# Editing a nanobody against a bacterial 2Fe-2S protein

The target is a bacterial 2Fe-2S iron-sulfur cluster binding domain-containing protein.

Target sequence: MTRISYVDAAGDAREVDVRPGLSIADGALFNGVKGIEADCGGCCACATCHVWFDPEWYRRLPPVEELEELMLDHAVDRRETSRLSCQLRVDDALEGLVVHVPQRQYL

Starting nanobody, numbered sequentially along the chain: QLQLVESGGGLVQAGGSLRLSCTASGSTYRQGWFRQGPGKEREFVASIYVKIGVTYYVDSVKGRFTISRDNAKNTLYLQMNSLKSEDTAVYYCAAIVDPADLEYTHWGKGTRVTVSS

In silico complex, binder last:
Amino acid sequence: MTRISYVDAAGDAREVDVRPGLSIADGALFNGVKGIEADCGGCCACATCHVWFDPEWYRRLPPVEELEELMLDHAVDRRETSRLSCQLRVDDALEGLVVHVPQRQYL
Amino acid sequence: QLQLVESGGGLVQAGGSLRLSCTASGSTYRQGWFRQGPGKEREFVASIYVKIGVTYYVDSVKGRFTISRDNAKNTLYLQMNSLKSEDTAVYYCAAIVDPADLEYTHWGKGTRVTVSS
């Protein structure tokens, strides 16, 4: 299990243990974290699993692939460290990760 | 407005220990330590989320450095053990006040740490 903290815009956090192999979006959905919707079920056809990362964590994540980059153009409140959480698999290297949940996924 | 004052820097022999402190004049959401070695860019060292206590360290200091806070004193610490010459730098305390910010918005003036061999 990998410990991940989901933090909202108010600074409130939900710390959860996520089974390696699941996505960061799965961790949020299975544990009742608000603000991550994944309307397309994680198939990278929407941007409702959009999250931000601290810069120091962002540099350690796998590179953004072409399809994810295209879908990020549709993310609400996109920032420099934006990712689609459904495209990021949890493993032991992510222990202690903090995931910033945007205030909104829809305009 | 928010002021961050570092202390505790000095000269120490390799293998030694040193503890840095940073007192904040107001509330903070996240605090961290950065350092800048001679001729180098400023680099991240460690951070702590003030309310929930979650910490993060750059790989080069894991197991040697410990970030912590005394909430009653509004003081951030960096305990540095097993110091190496490559740890020589000016160490900066930094803070994020607004949870919506992903970049550090407030900085101290720094405290110098020199590790001699």
């Amino acid at each position: 299990m990998t410990r991940i903290s989901y933090v909202d815009a108010a600074g409130d956090a939900r710390e959860v243990d996520v089974r390696p192999g699941l996505s960061i979006a799965d961790g949020a959905l299975f544990n009742g974290v608000k603000g991550i919707e994944a309307d397309c079920g994680g198939c990278c056809a929407c941007a409702t699993c959009h999250v931000w990362f601290d810069p120091e964590w962002y540099r350690r994540l796998p590179p953004v692939e072409e399809l994810e980059e295209l879908m990020l153009d549709h993310a609400v409140d996109r920032r420099e460290t934006s990712r689609l959480s459904c495209q990021l698999r949890v493993d032991d290297a992510l222990e202690g990760l903090v995931v910033h949940v945007p205030q909104r996924q829809y305009l | 407005q928010l002021q961050l004052v570092e202390s505790g820097g000095g000269l120490v022999q390799a293998g030694g220990s040193l503890r840095l402190s940073c007192t904040a004049s107001g509330s903070t959401y996240r605090q961290g330590w950065f350092r800048q070695g001679p001729g180098k860019e400023r680099e991240f060292v460690a951070s702590i989320y003030v309310k929930i206590g979650v910490t993060y360290y750059v790989d080069s200091v894991k197991g040697r450095f410990t970030i912590s806070r005394d909430n009653a004193k509004n003081t951030l610490y960096l305990q540095m053990n097993s110091l190496k010459s490559e740890d020589t730098a000016v160490y900066y305390c930094a803070a994020i006040v607004d949870p919506a910010d992903l970049e550090y918005t407030h900085w101290g003036k720094g405290t110098r740490v020199t590790v001699s061999s």

Every structure and every effect on binding here is computed from a model of the interface, not measured.

## S47N

What happens when the binder's Ser47, which only grazes target Glu56, becomes asparagine? The edit is predicted to weaken binding, so the starting design remains the parent sequence. No reliable complex emerges for this candidate, leaving no contacts to explain why.

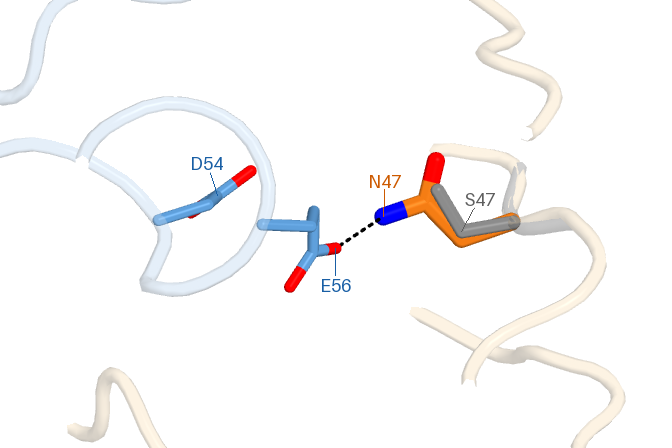
S47N near target Asp54 and Glu56, with the old side chain in gray, the new one in orange and target residues in blue. Dashes in these pictures mark polar contacts in a single prediction; the discussion ignores those that don't recur across predictions.

## Y56R

The binder's Tyr56 lies against target Glu56, Trp57 and Arg60, and hydrogen-bonds to Arg60. Can arginine take its place? It is predicted to weaken binding greatly. The binding geometry is uncertain, but removing the ring and bringing a positive charge near Arg60 are both plausible costs.

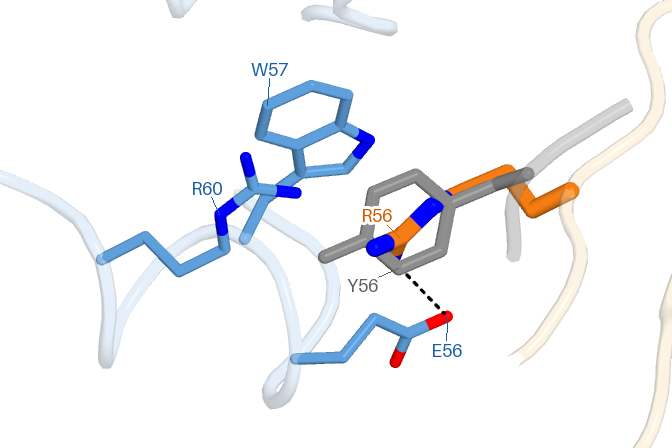
Y56R beside target Glu56, Trp57 and Arg60.

## Y49F

The binder's Tyr49 rests on target Val98 and His100 and hydrogen-bonds to Asp54 and His100. How much does its hydroxyl matter? Removing it is predicted to weaken binding sharply. The candidate cannot be placed reliably, but since phenylalanine keeps the ring, the missing hydrogen bonds are the likely cause.

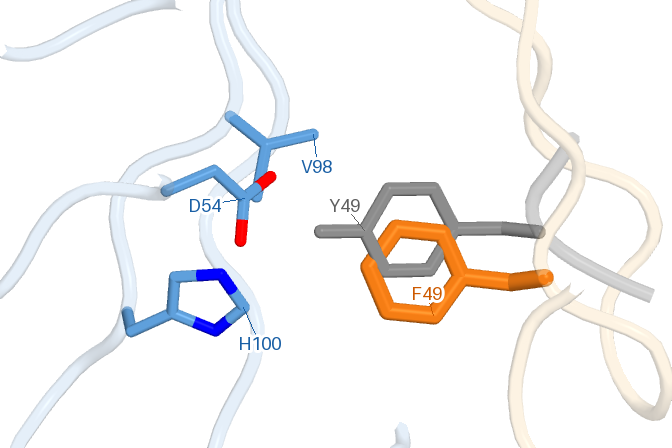
Y49F with target Asp54, Val98 and His100.

## Y29F

What does the same edit do at the binder's Tyr29, which touches target Gly11? Here it is predicted to strengthen binding, and Y29F joins the parent sequence. Phe29 contacts target Val7 as well as Gly11, and binder Val54 now meets target Val98. This nonpolar patch probably suits a ring without a polar tip.

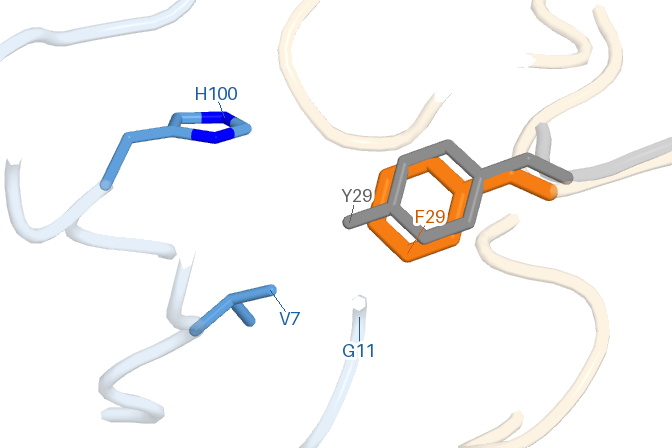
Y29F near target Val7, Gly11 and His100.

## L102Y

The binder's Leu102 sits against target Trp52, Arg79 and His100. How would tyrosine fare there? It is predicted to weaken binding considerably. Tyr102 keeps Trp52 and Arg79 but trades His100 for target Pro55, suggesting that the larger ring cannot settle where leucine does.

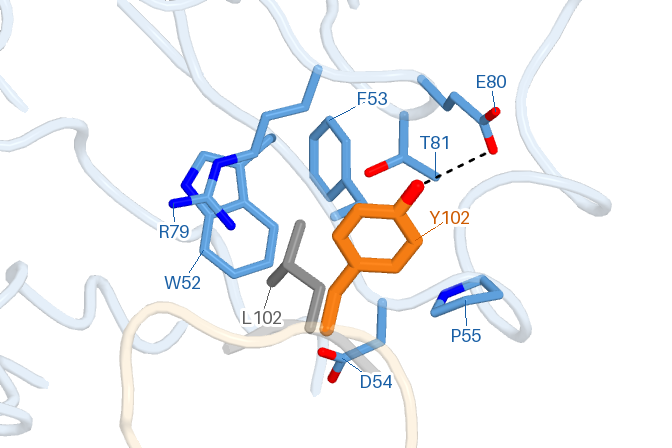
L102Y among target residues including Trp52, Pro55 and Arg79.

## Y49F with Phe29 in place

Binder Tyr49 still hydrogen-bonds to target Asp54 and His100 and leans on Val98 and His100. Can the new parent sequence do without that hydroxyl? Again the edit is predicted to weaken binding greatly. No dependable structure results, though the repeat supports the inference that those hydrogen bonds anchor the binder.

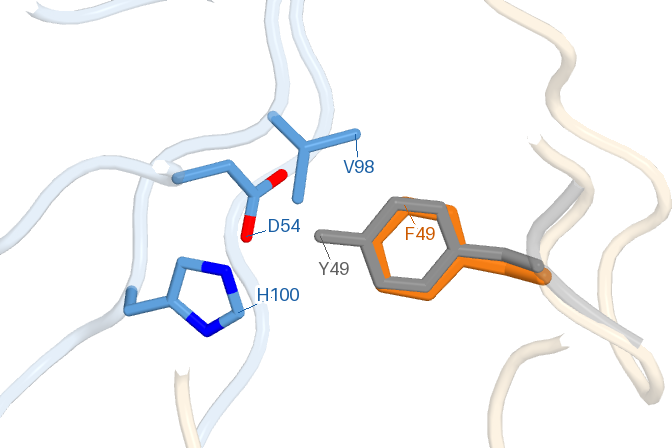
Y49F beside target Asp54, Val98 and His100.

## K51R

In this parent sequence, binder Lys51 makes only slight contact with target Asp12. Does arginine make a difference? Binding is predicted to stay about the same, and lysine is kept. Arg51 merely brushes target Ala10, Gly11 and Asp12, so the edit probably swaps one loosely engaged positive charge for another.

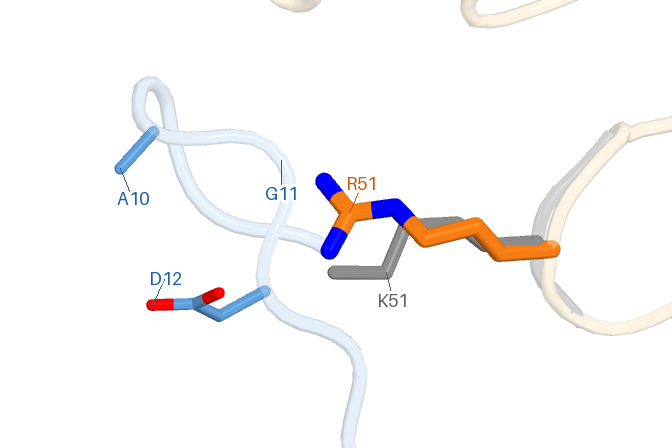
K51R near target Ala10, Gly11 and Asp12.

## L102D

Binder Leu102 touches target Trp52, His100 and the positively charged Arg79. What would a negative charge do here? Aspartate is predicted to weaken binding severely. Asp102 keeps Trp52 and forms a salt bridge with Arg79, while binder Asp59 pairs with target Arg60, but the His100 contact disappears. The ion pairs apparently cannot repay the lost packing and the cost of stripping water from a carboxylate.

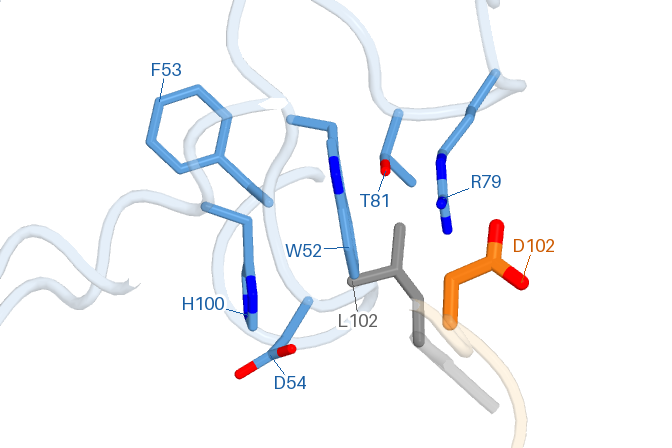
L102D with target residues including Trp52, Arg79 and His100.

## Y56W

Can tryptophan stand in for binder Tyr56, which covers target Glu56, Trp57 and Arg60 and hydrogen-bonds to the last? This candidate is predicted to weaken binding greatly. Trp56 touches the same residues without the hydrogen bond, and binder Tyr49 loses its packing against target His100. Taken with Y56R, this suggests that the site favors both the size and the hydroxyl of tyrosine.

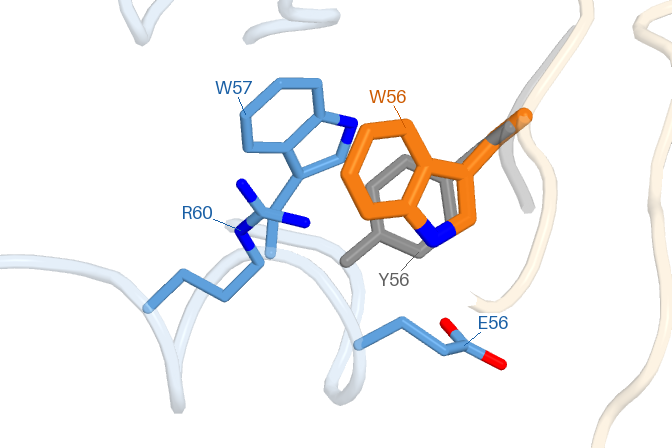
Y56W against target Glu56, Trp57 and Arg60.

## Y104L

The binder's Tyr104 has no consistent contact with the target. Does changing it to leucine matter? The edit is predicted to weaken binding. Leu104 makes no lasting contact either, but binder Leu102 loses touch with target Trp52. The tyrosine may help hold the neighboring loop in position.

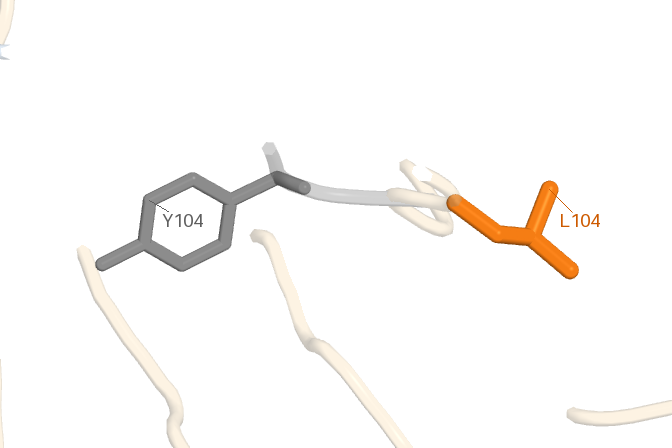
Y104L, with the old binder overlaid on the new pose and no target residue near enough to draw.

## R30K

Binder Arg30 presses against target Asp54 and forms salt bridges with Asp54 and Glu56. How does lysine compare? It is predicted to strengthen binding, and R30K is carried into the parent sequence. Lys30 keeps the salt bridges without the packing against Asp54. The contacts alone do not explain the gain, though a slimmer charged group may fit more easily.

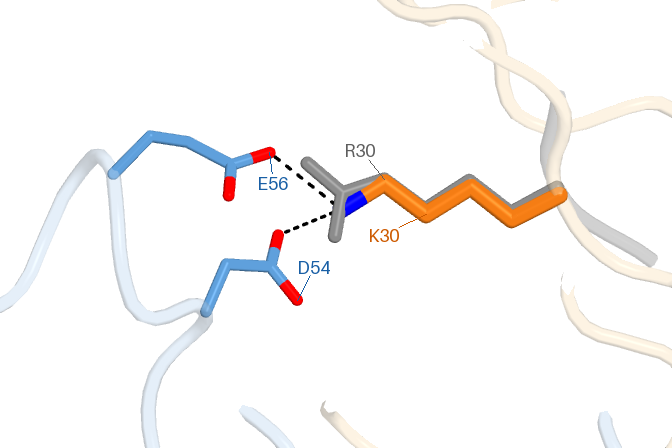
R30K beside target Asp54 and Glu56.

## K30H

What if binder Lys30, paired with target Asp54 and Glu56, becomes histidine? The edit is predicted to weaken binding sharply. A hydrogen bond to Glu56 replaces the salt bridges. Some contacts appear elsewhere, but binder Phe29 leaves target Gly11, and binder Pro99 leaves target Ala10 and Gly11. Shorter and mostly neutral, histidine probably cannot serve this acidic patch as lysine and arginine do.

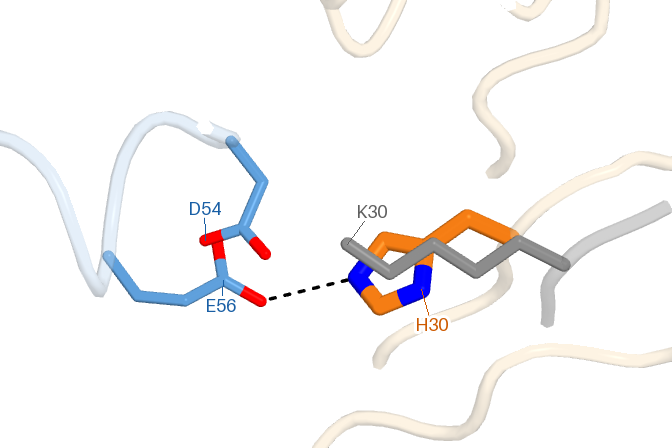
K30H beside target Asp54 and Glu56.

## L102D with Lys30 in place

Binder Leu102 now lies against target Trp52 and His100. How does aspartate fare in this setting? Once more it is predicted to weaken binding greatly. Asp102 touches Trp52 and pairs with target Arg79 but gives up His100, which binder Phe29 now contacts. A salt bridge again seems a poor exchange for leucine's nonpolar fit.

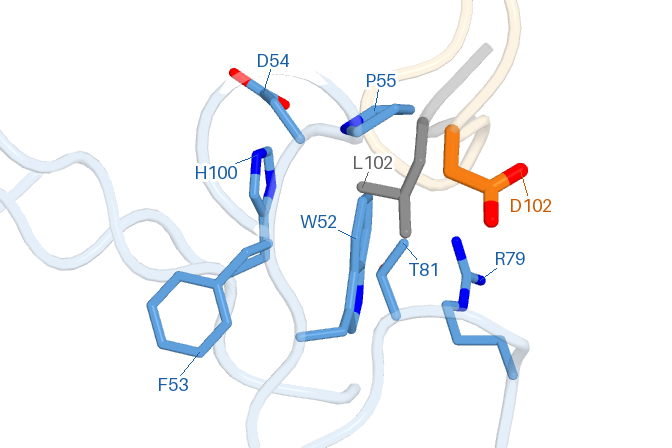
L102D among target residues including Trp52, Arg79 and His100.

## A100V

Binder Ala100 hydrogen-bonds to target Arg79 through its backbone. What follows from enlarging it to valine? The edit is predicted to weaken binding. Val100 keeps that bond and adds contacts with target Ala9, Trp52 and Gln103. Among other shifts, however, binder Phe29 loses target Gly11, and binder Pro99 moves from target Ala10 to Ala9. The added bulk may push these neighbors out of better positions.

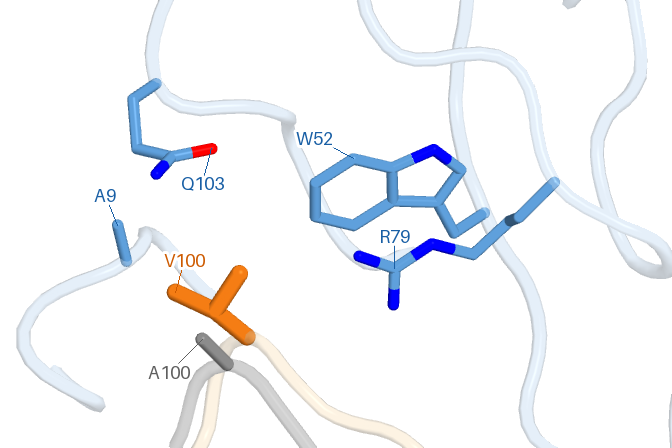
A100V with target Ala9, Trp52, Arg79 and Gln103.

## I52F

The binder's Ile52 touches target Ala13. What does phenylalanine do in its place? It is predicted to strengthen binding, and I52F enters the parent sequence. Phe52 spans target Val7 and Ala13, probably covering more of the nonpolar surface on these strands.

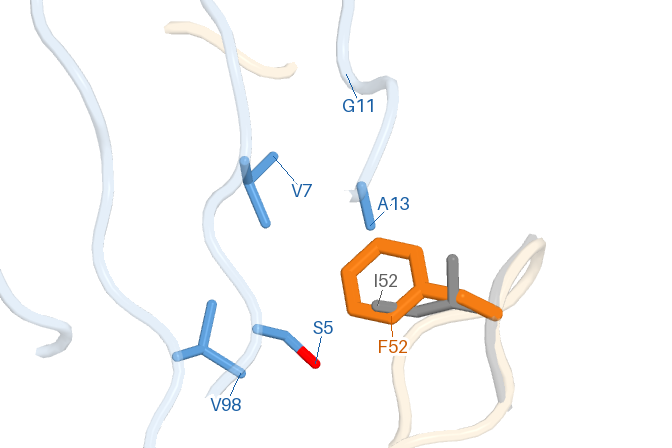
I52F near target residues including Val7, Ala13 and Val98.

## F52W

With binder Phe52 lying across target Val7 and Ala13, how would a still larger ring perform? Tryptophan is predicted to weaken binding, so phenylalanine stays. The new ring reaches the same residues, and binder Ser47 gains a hydrogen bond to target Glu56, but binder Val54 parts from target Val98. The indole may be too bulky to let its neighbor stay seated.

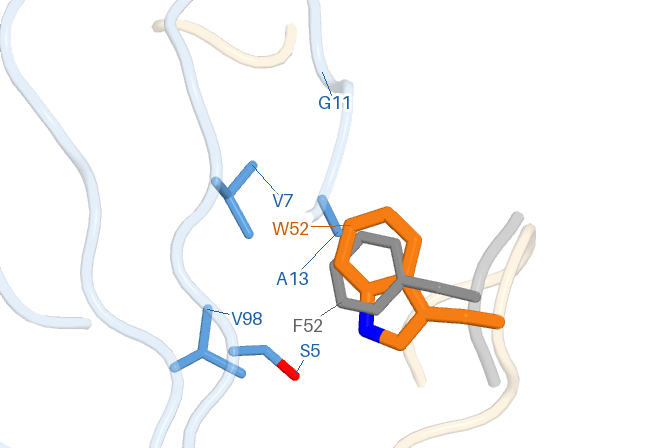
F52W near target residues including Val7, Ala13 and Val98.

## L102Q

Could glutamine, polar but uncharged, replace binder Leu102 against target Trp52, Arg79 and His100? It is predicted to weaken binding. Gln102 meets target Trp52, Pro55 and Thr81 and hydrogen-bonds to Thr81, while binder Lys62 no longer sits near the like charge of target Arg60. Yet the Arg79 and His100 contacts are gone. Tyrosine and aspartate also lose His100, which suggests that leucine's fit there matters.

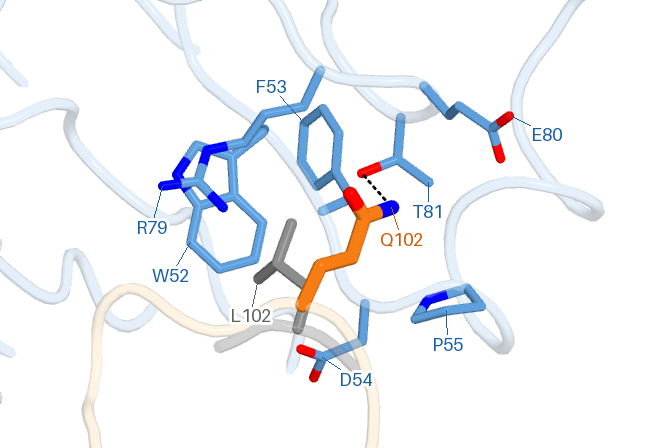
L102Q among target residues including Trp52, Pro55, Arg79 and Thr81.

## What does this target want from a binder?

The highest-ranked candidate carries Y29F/R30K/I52F, a combination predicted to strengthen binding greatly over the starting design, with a confidently modelled interface.

Final sequence: QLQLVESGGGLVQAGGSLRLSCTASGSTFKQGWFRQGPGKEREFVASIYVKFGVTYYVDSVKGRFTISRDNAKNTLYLQMNSLKSEDTAVYYCAAIVDPADLEYTHWGKGTRVTVSS

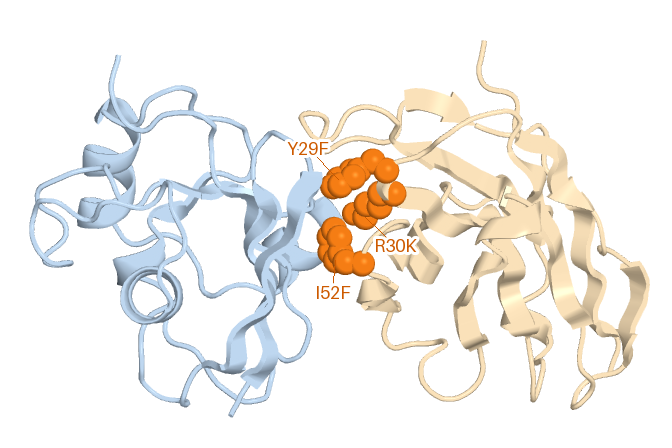
The whole final complex, with the target in pale blue, the binder in pale orange and the side chains changed by Y29F/R30K/I52F as orange spheres.

Over the target's nonpolar patch of Val7, Gly11 and Ala13, the predictions favor phenylalanine at binder positions 29 and 52. Facing target Asp54 and Glu56, they favor a positive charge at position 30, with lysine ahead of arginine. They also favor tyrosine at 49, bonding to target Asp54 and His100, and at 56, bonding to target Arg60. Against target Trp52 and His100, leucine is the preferred residue at 102, flanked by a small alanine at 100 and by Tyr104, which may support the loop.

In the binder, the predictions argue against removing the hydroxyl at 49, replacing the tyrosine at 56 or giving up the charge at 30. They likewise disfavor asparagine at 47, tryptophan at 52, valine at 100, and polar or charged side chains at 102. A new salt bridge or hydrogen bond does not ensure stronger predicted binding, so weigh each against the packing it displaces.